Researcher: The target is a DUF1257 domain-containing protein from Myxococcota.

Target sequence: MSHFTKCDLKMTNLTAIKRALDDLGYAYTEGTQEQGAQVRGWRGQTLEGAFSVDMGQYDIGVIPGEHGTYDITADWWGVETTKGVTEQEFKDRLSQRYAYHNVLQACEEKGYTLEEEVNEEDGSIQLVVRKWVSE

Starting nanobody sequence: EVQLVESGGGVVQPGGSLRLSCAASGFVSDDYTSAWYRQAAGIERELIASIHSSGVRAYVDSVKGRFTISRDNSENTMYLQMNSLRAEDTGLYYCARLDGITQDPLYWGQGTLVTVSS

This is the structural model for those sequences.
């Protein structure tokens, strides 16, 4: 029986999602226009997504959602029991890295450059930015 | 409707400290950024510090190590602790609420004046 569930990430920036996945050290397969990426579930069940994040025996899918956002979908029982990563843990970590890339991108668009990144013991991130000035 | 009210501005000597507060009401989004902007005379309003709902903070290099942005546990009040103030810090300080996805400013407070003079 299928254990796939779906959750709206409320994320629109696919590039930031990819960078967030890279930061977290996850491998992923990107689909093509002709065929989506295979997302494996329990007993060989599959879905297609824009990405398929490899979690070993199971995958986490990133799929187009409504209103220009992306959803995540997975057999979370499978992921949790084989990898020990809960849906909430994955979503929280992805969201933090996604927010980091969005904030940095917004700063760069406004003429700032990243000078320093400080990672605190509690997992929080501080960015130090410098405004680009000629001369 | 979201409303932002700043307080804590004033006159202080160089090397002094001030703590600005921004009380927010009417907020309904889980994904946002709270920010402080500063406007000096003759200059456009510029970002100086921000804190995203995820906890990611950003500072411009000119205030790093002197200013600290924080928020309370309810996330309805944001603070800016300003230490080692310099004459260049003089200006109107605005709190703002930014869209959590686009980082575009959506709401502004009225501003609180900080004057650093000897």
């Amino acid at each position: 029986m299928s254990h796939f569930t779906k959750c709206d990430l409320k994320m629109t920036n696919l590039t930031a999602i990819k960078r967030a996945l890279d930061d977290l050290g996850y491998a992923y397969t990107e689909g093509t226009q002709e065929q989506g990426a295979q997302v494996r579930g329990w007993r060989g069940q599959t879905l297609e997504g824009a990405f398929s994040v490899d979690m070993g025996q199971y995958d986490i899918g990133v799929i187009p959602g409504e209103h220009g956002t992306y959803d995540i979908t997975a057999d979370w029982w499978g992921v949790e029991t084989t990898k020990g990563v809960t849906e909430q843990e994955f979503k929280d970590r992805l969201s933090q890295r996604y927010a980091y890339h969005n904030v940095l991108q917004a700063c760069e668009e406004k003429g700032y450059t990243l000078e320093e990144e400080v990672n605190e013991e509690d997992g929080s991130i501080q960015l130090v930015v410098r405004k680009w000035v000629s001369e | 409707e979201v409303q932002l009210v700043e307080s804590g501005g004033g006159v202080v000597q160089p090397g002094g400290s001030l703590r600005l507060s921004c009380a927010a009401s009417g907020f309904v989004s889980d994904d946002y950024t709270s920010a402080w902007y500063r406007q000096a005379a003759g200059i456009e309003r510029e970002l100086i510090a921000s804190i995203h709902s995820s906890g990611v903070r950003a500072y411009v290099d000119s205030v790093k190590g002197r200013f600290t942005i924080s928020r309370d546990n309810s996330e309805n009040t944001m603070y800016l602790q300003m230490n080692s103030l310099r004459a260049e810090d003089t200006g109107l300080y605005y709190c703002a609420r930014l869209d959590g996805i686009t980082q575009d400013p959506l709401y502004w407070g009225q501003g609180t004046l900080v004057t650093v003079s000897s």

Modeller: All structures and binding outcomes here are computed predictions, not measurements.

Researcher: How does the binder fare with His52Val/Arg57Gln/Ala58Trp/Gln103Lys?

Modeller: Predicted binding is greatly reduced, so the starting sequence remains the template. In it, binder Arg57 forms backbone hydrogen bonds with target Ile125 and Leu127, binder His52 rests against target Ala99, and binder Gln103 meets target Val103 and Ala106. The mutant cannot be placed reliably on the target, and no single substitution can be blamed.

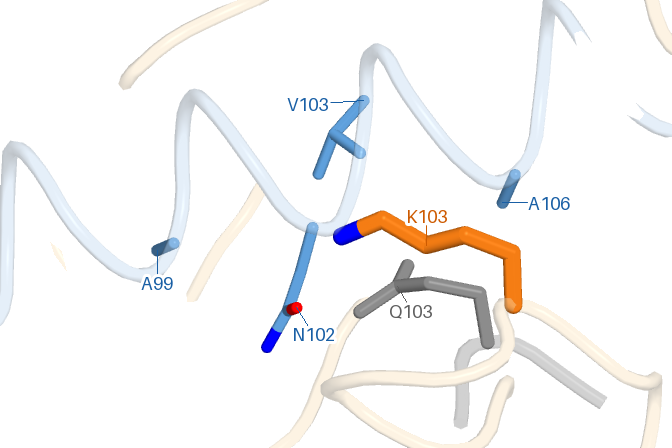
Gln103Lys overlaid on the template's pose, with the old side chain gray, the new one orange, and target Ala99, Asn102, Val103 and Ala106 blue. Each close-up shows one of several predicted models, with close polar atoms joined by dashes; the text counts only contacts that most of the models share.

Researcher: What about Gly55Asn, in CDR2?

Modeller: It gives a large predicted gain and becomes the template. Like the glycine, the asparagine only grazes target Ser124 and Ile125, so its own contacts don't explain the result. In CDR1, binder Asp30 gains a salt bridge to target Lys10 and binder Asp31 reaches target Met11, so the effect may be indirect.

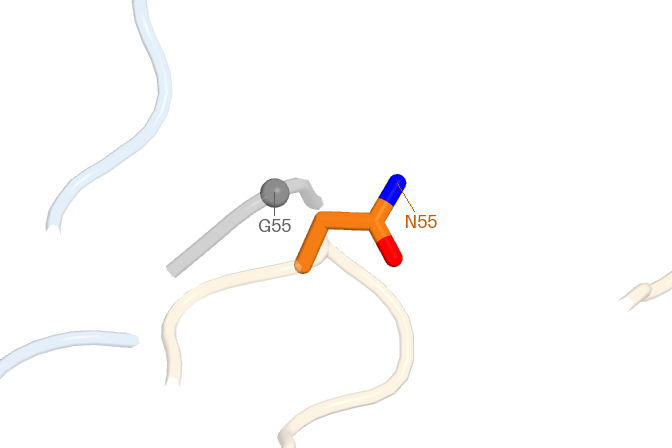
Gly55Asn, with no target residue near enough to draw.

Researcher: And Arg57Ser/Tyr59Gly/Leu98Pro/Gly100Arg?

Modeller: That mutant ranks far lower. Binder positions 57 and 59 lose their backbone hydrogen bonds to the target strand carrying Ile125, Leu127 and Val129. The nanobody adopts a different pose, with its new Arg100 reaching target Gln33 and Glu48. Losing the strand pairing is a plausible cause, though the substitutions can't be separated here.

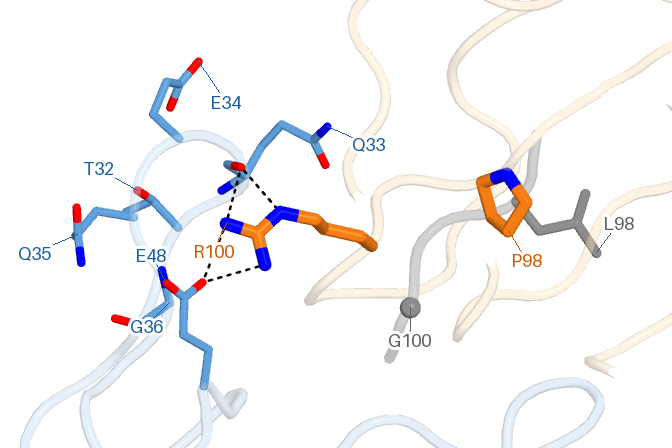
Gly100Arg and Leu98Pro near target Gln33 and Glu48, with the old binder overlaid on the new pose.

Researcher: What does His52Met do in CDR2?

Modeller: Predicted binding is reduced. The histidine lies against Tyr98, Ala99 and Asn102 on the target helix, whereas methionine contacts Ala99 and Val103 there. The partly polar ring may suit this spot better than a long, flexible, nonpolar chain.

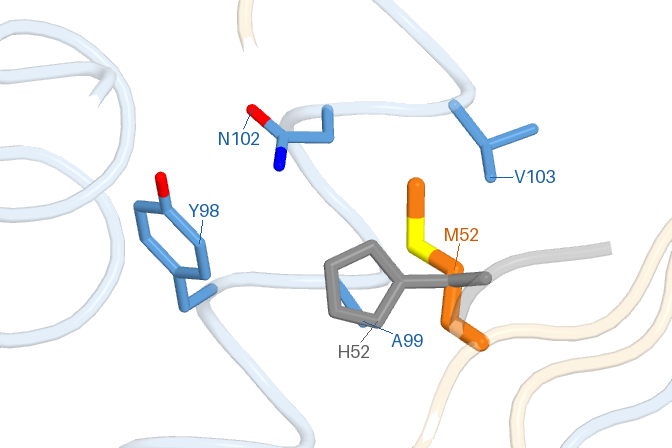
His52Met beside target Tyr98, Ala99, Asn102 and Val103.

Researcher: How about Thr33Tyr/Asn55Ser/Ala58Trp/Gln103Ser?

Modeller: The modelled interface deteriorates sharply. The aromatics do add contacts: binder Tyr33 with target Asn102 and Val103, and binder Trp58 with target Val103, Tyr112, Leu127 and Val129. But shortening binder Gln103 removes its hydrogen bond to target Asn102, binder Leu47 leaves target Tyr112, and the binder's favorable Asn55 is gone. Extra packing need not compensate for what is given up.

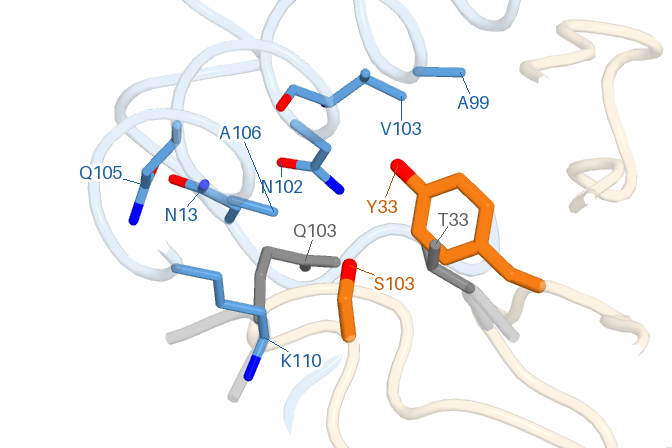
Gln103Ser and Thr33Tyr near target Asn102, Val103, Gln105 and Ala106.

Researcher: What happens with Asp31Ser, in CDR1?

Modeller: It brings a predicted loss. The aspartate touches target Met11 and hydrogen-bonds to target Thr12 and Tyr98, while serine holds no lasting contact. The shorter, uncharged side chain probably cannot replace the carboxylate as an acceptor in this template.

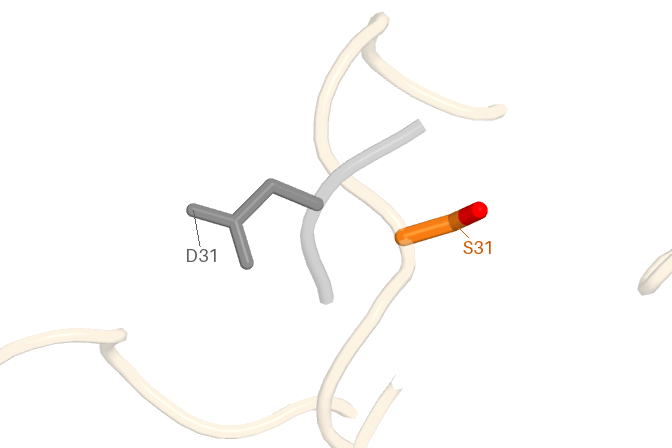
Asp31Ser, with the old binder overlaid on the new pose and no target residue near enough to draw.

Researcher: And Val56Phe, in CDR2?

Modeller: Predicted binding is much reduced. The valine nestles between the target's helix and strand, against Ala99, Tyr100, Val103 and Ile125. Phenylalanine keeps these and adds target Leu127, but the binder's CDR1 loses contacts with target Lys10 and Met11. The ring may be too bulky to fit without disturbing how the binder sits.

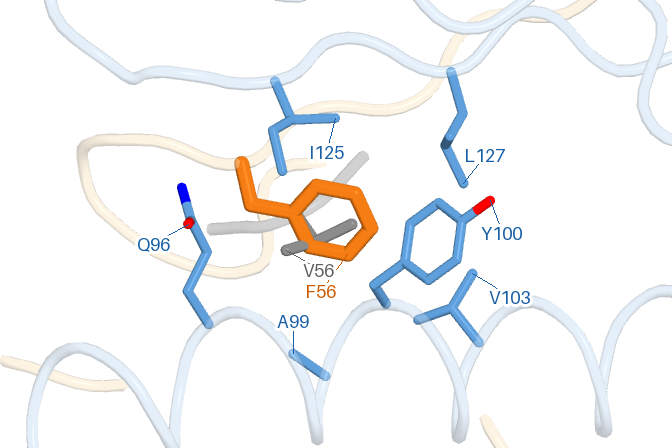
Val56Phe among target Ala99, Tyr100, Val103, Ile125 and Leu127.

Researcher: What about Val56Ile?

Modeller: Predicted binding is essentially unchanged, and valine stays. Isoleucine trades target Val103 for Leu127 within the same hydrophobic patch, which seems to accept a slightly larger branched side chain. Binder Asp31 loses its bonds to target Thr12 here, so those alone appear dispensable.

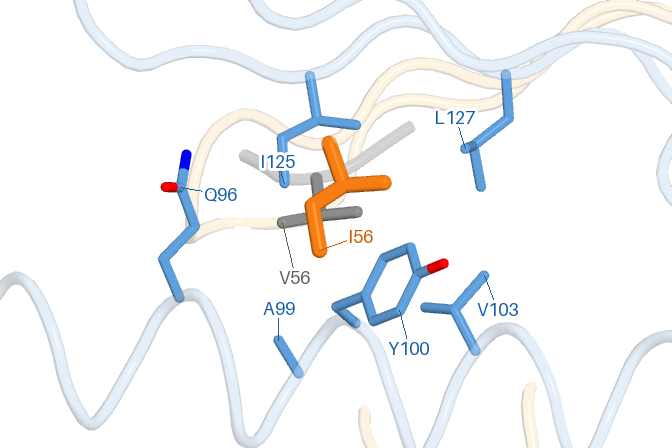
Val56Ile among target Ala99, Tyr100, Val103, Ile125 and Leu127.

Researcher: How does Asp30Ser/His52Thr/Val56Ile/Gly100Pro compare?

Modeller: It ranks about level with the template and isn't carried forward. Binder position 30 loses its salt bridge to target Lys10, and binder Thr52 only skims the target helix. The binder's Ile56 still fills the hydrophobic patch, and its Pro100 brushes target Asn102. In this combination, neither the salt bridge nor the histidine looks essential.

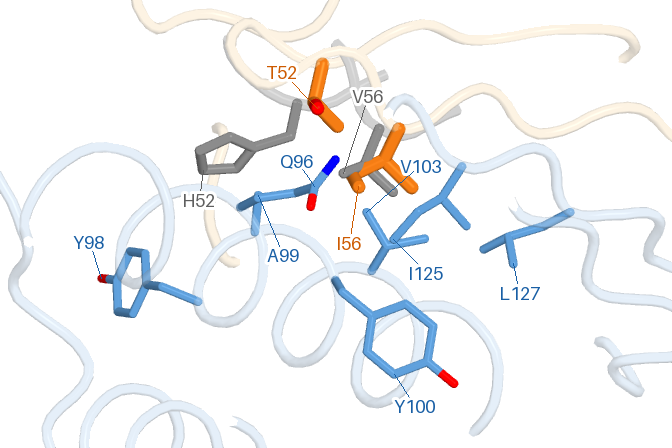
Val56Ile and His52Thr near target Tyr98, Ala99, Tyr100, Val103, Ile125 and Leu127.

Researcher: And Val56Asp?

Modeller: The predicted loss is large. Aspartate hydrogen-bonds to the backbone of target Ile125 but gives up target Ala99, Tyr100 and Val103, and the pose shifts. Burying a charge among nonpolar groups is costly, which probably outweighs the new bond.

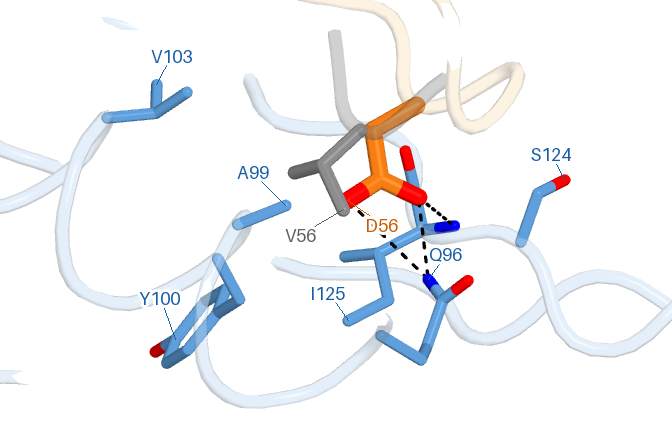
Val56Asp with target Ala99, Tyr100, Val103, Ser124 and Ile125.

Researcher: What does Leu98Asn do in CDR3?

Modeller: It leaves predicted binding about the same, so leucine stays. The leucine hardly reaches target Ala106, and asparagine finds no stable partner, suggesting that this side chain contributes little to the interface.

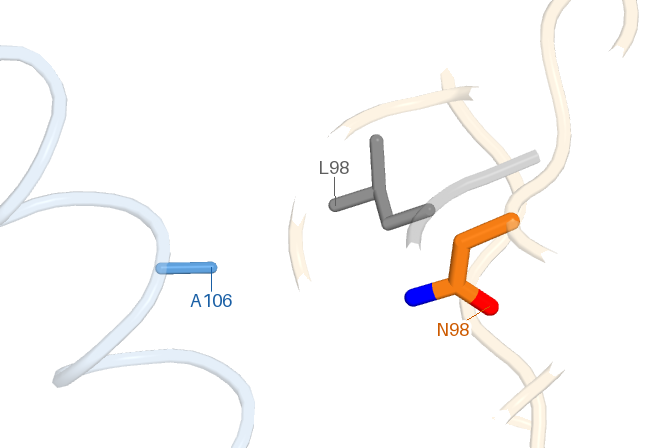
Leu98Asn with target Ala106.

Researcher: And Gly100His, in the same loop?

Modeller: The ranking hardly moves, and the template is kept. Glycine and histidine both make only glancing contact with target Thr12 and Asn102. There seems to be room for the ring but little for it to grip.

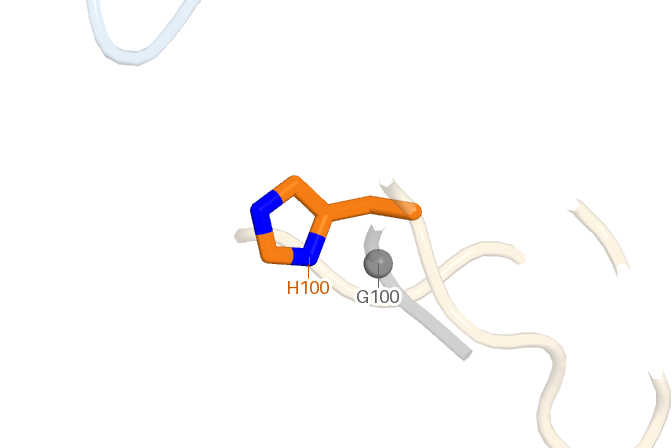
Gly100His, with the old binder overlaid on the new pose and no target residue near enough to draw.

Researcher: What comes of Tyr32Asp/Ala58Leu/Gly100Pro/Ile101Asp?

Modeller: Predicted binding is improved, and all four substitutions enter the template. Binder Leu58 reaches target Val129, extending the hydrophobic contact along the strand. Binder Asp101 hydrogen-bonds to target Thr12, Tyr98 and Asn102, where isoleucine offered a backbone bond to target Gln105. The binder's Asp32 and Pro100 make little or no contact, and its Asp31 loses contacts with target Met11 and Thr12. The credit belongs to the set.

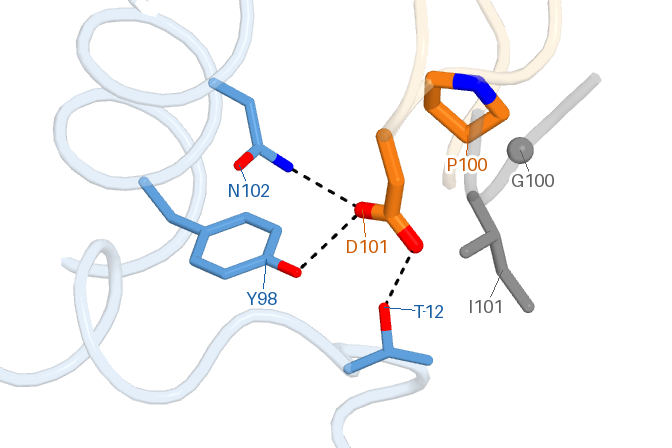
Ile101Asp and Gly100Pro near target Thr12, Tyr98 and Asn102, with the old binder overlaid on the new pose.

Researcher: How about Asn55Leu/Leu58Tyr/Tyr59Trp/Gln103Met?

Modeller: This mutant ranks far lower. Backbone pairing with the target strand survives, but binder position 55 trades target Ser124 for Gln96, and binder position 58 leaves target Val129 for Val103, Cys107 and Leu127. Binder Met103 keeps target Ala106. Added bulk or the missing asparagine may matter, but the contacts don't clearly explain so large a drop.

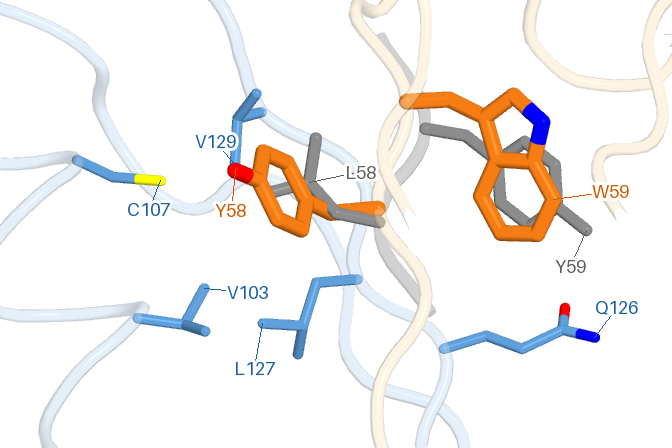
Tyr59Trp and Leu58Tyr beside target Val103, Cys107, Gln126, Leu127 and Val129.

Researcher: What about Ser54Gly, in CDR2?

Modeller: The modelled interface improves, making this the template. Glycine gives up serine's packing against target Gln96 but keeps the backbone hydrogen bond to it. Binder Ser53 now meets target Ser95, and binder His52 moves from target Ala99 to Val103. Glycine's backbone freedom may let the loop settle better against the helix.

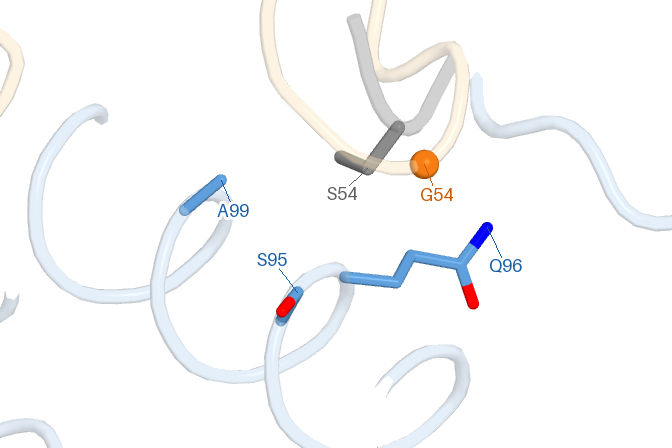
Ser54Gly beside target Ser95, Gln96 and Ala99.

Researcher: And Arg57Thr?

Modeller: There is no clear predicted gain or loss, so arginine stays. Threonine preserves the backbone hydrogen bonds with target Ile125 and Leu127, and its side chain also bonds to the backbone of that isoleucine. The position appears to work mainly through its backbone, and threonine is well suited to strands.

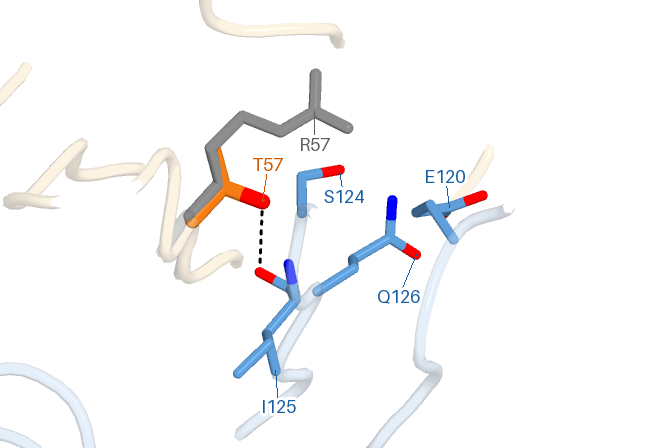
Arg57Thr near target Glu120, Ser124, Ile125 and Gln126.

Researcher: What does Asp31Gly do?

Modeller: Predicted binding is effectively unchanged, and aspartate is retained. In this template it merely brushes target Leu9 and Lys10, so glycine, which makes no lasting contact, has little to lose. That probably explains the contrast with Asp31Ser, which removed a hydrogen-bonded side chain.

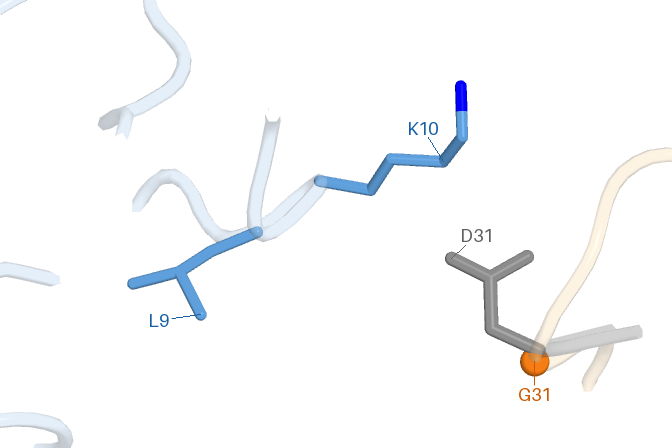
Asp31Gly near target Leu9 and Lys10.

Researcher: And Asp101Arg, in CDR3?

Modeller: It ranks about the same, and the template stands. Arginine loses the hydrogen bonds to target Thr12, Tyr98 and Asn102 and simply leans on that threonine, while binder Thr102 gains a backbone bond to target Lys110. Either these changes offset each other or the aspartate's bonds contribute little.

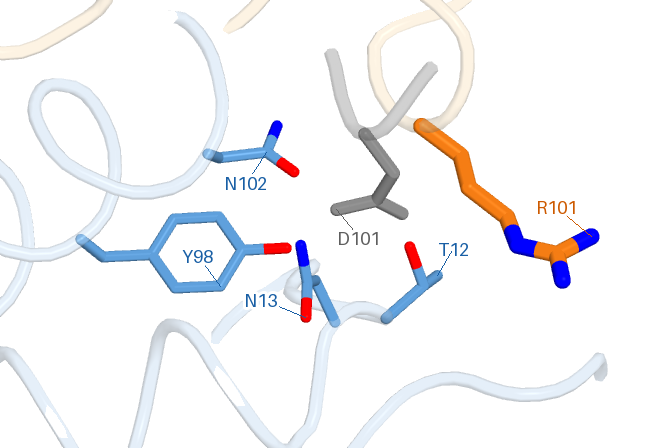
Asp101Arg near target Thr12, Asn13, Tyr98 and Asn102.

Researcher: Which design ranks highest overall?

Modeller: The template carrying Tyr32Asp/Ser54Gly/Gly55Asn/Ala58Leu/Gly100Pro/Ile101Asp. Its predicted binding is greatly improved over the start, and its interface is modelled with confidence.

Final sequence: EVQLVESGGGVVQPGGSLRLSCAASGFVSDDDTSAWYRQAAGIERELIASIHSGNVRLYVDSVKGRFTISRDNSENTMYLQMNSLRAEDTGLYYCARLDPDTQDPLYWGQGTLVTVSS

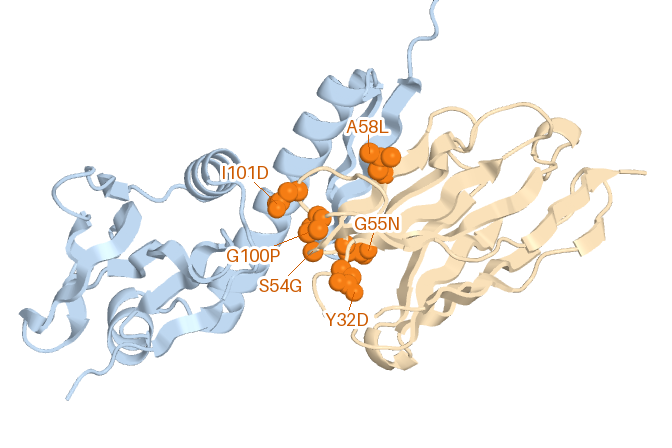
The final complex, with the target pale blue, the binder pale orange and side chains that differ from the start as orange spheres.

Researcher: So what does this target want from a binder?

Modeller: The predictions favor a binder that pairs with the target strand. The backbones of binder Asn55, Arg57, Tyr59 and Asp61 hydrogen-bond along target Ile125, Leu127 and Val129, and threonine serves about as well as arginine at 57. In the binder's CDR2, they favor glycine at 54, asparagine at 55, and a modest branched hydrophobic residue, valine or isoleucine, at 56. Histidine ranks above methionine at 52, while leucine at 58 is supported only as part of a set.

Around that core, binder Lys64 and Asp104 form salt bridges with target Glu116 and Lys110, respectively, though no mutant tests them. The binder's CDR3 looks more tolerant, accepting asparagine at 98, histidine at 100 or arginine at 101. Its Asp31 seems to matter only in a template where it engages the target.

The predictions disfavor aspartate or phenylalanine at binder position 56, and combinations that break the strand pairing. Every mutant with an aromatic at binder position 58 also ranks far lower, but each replaces binder Gln103 and other residues too, so that warning is tentative.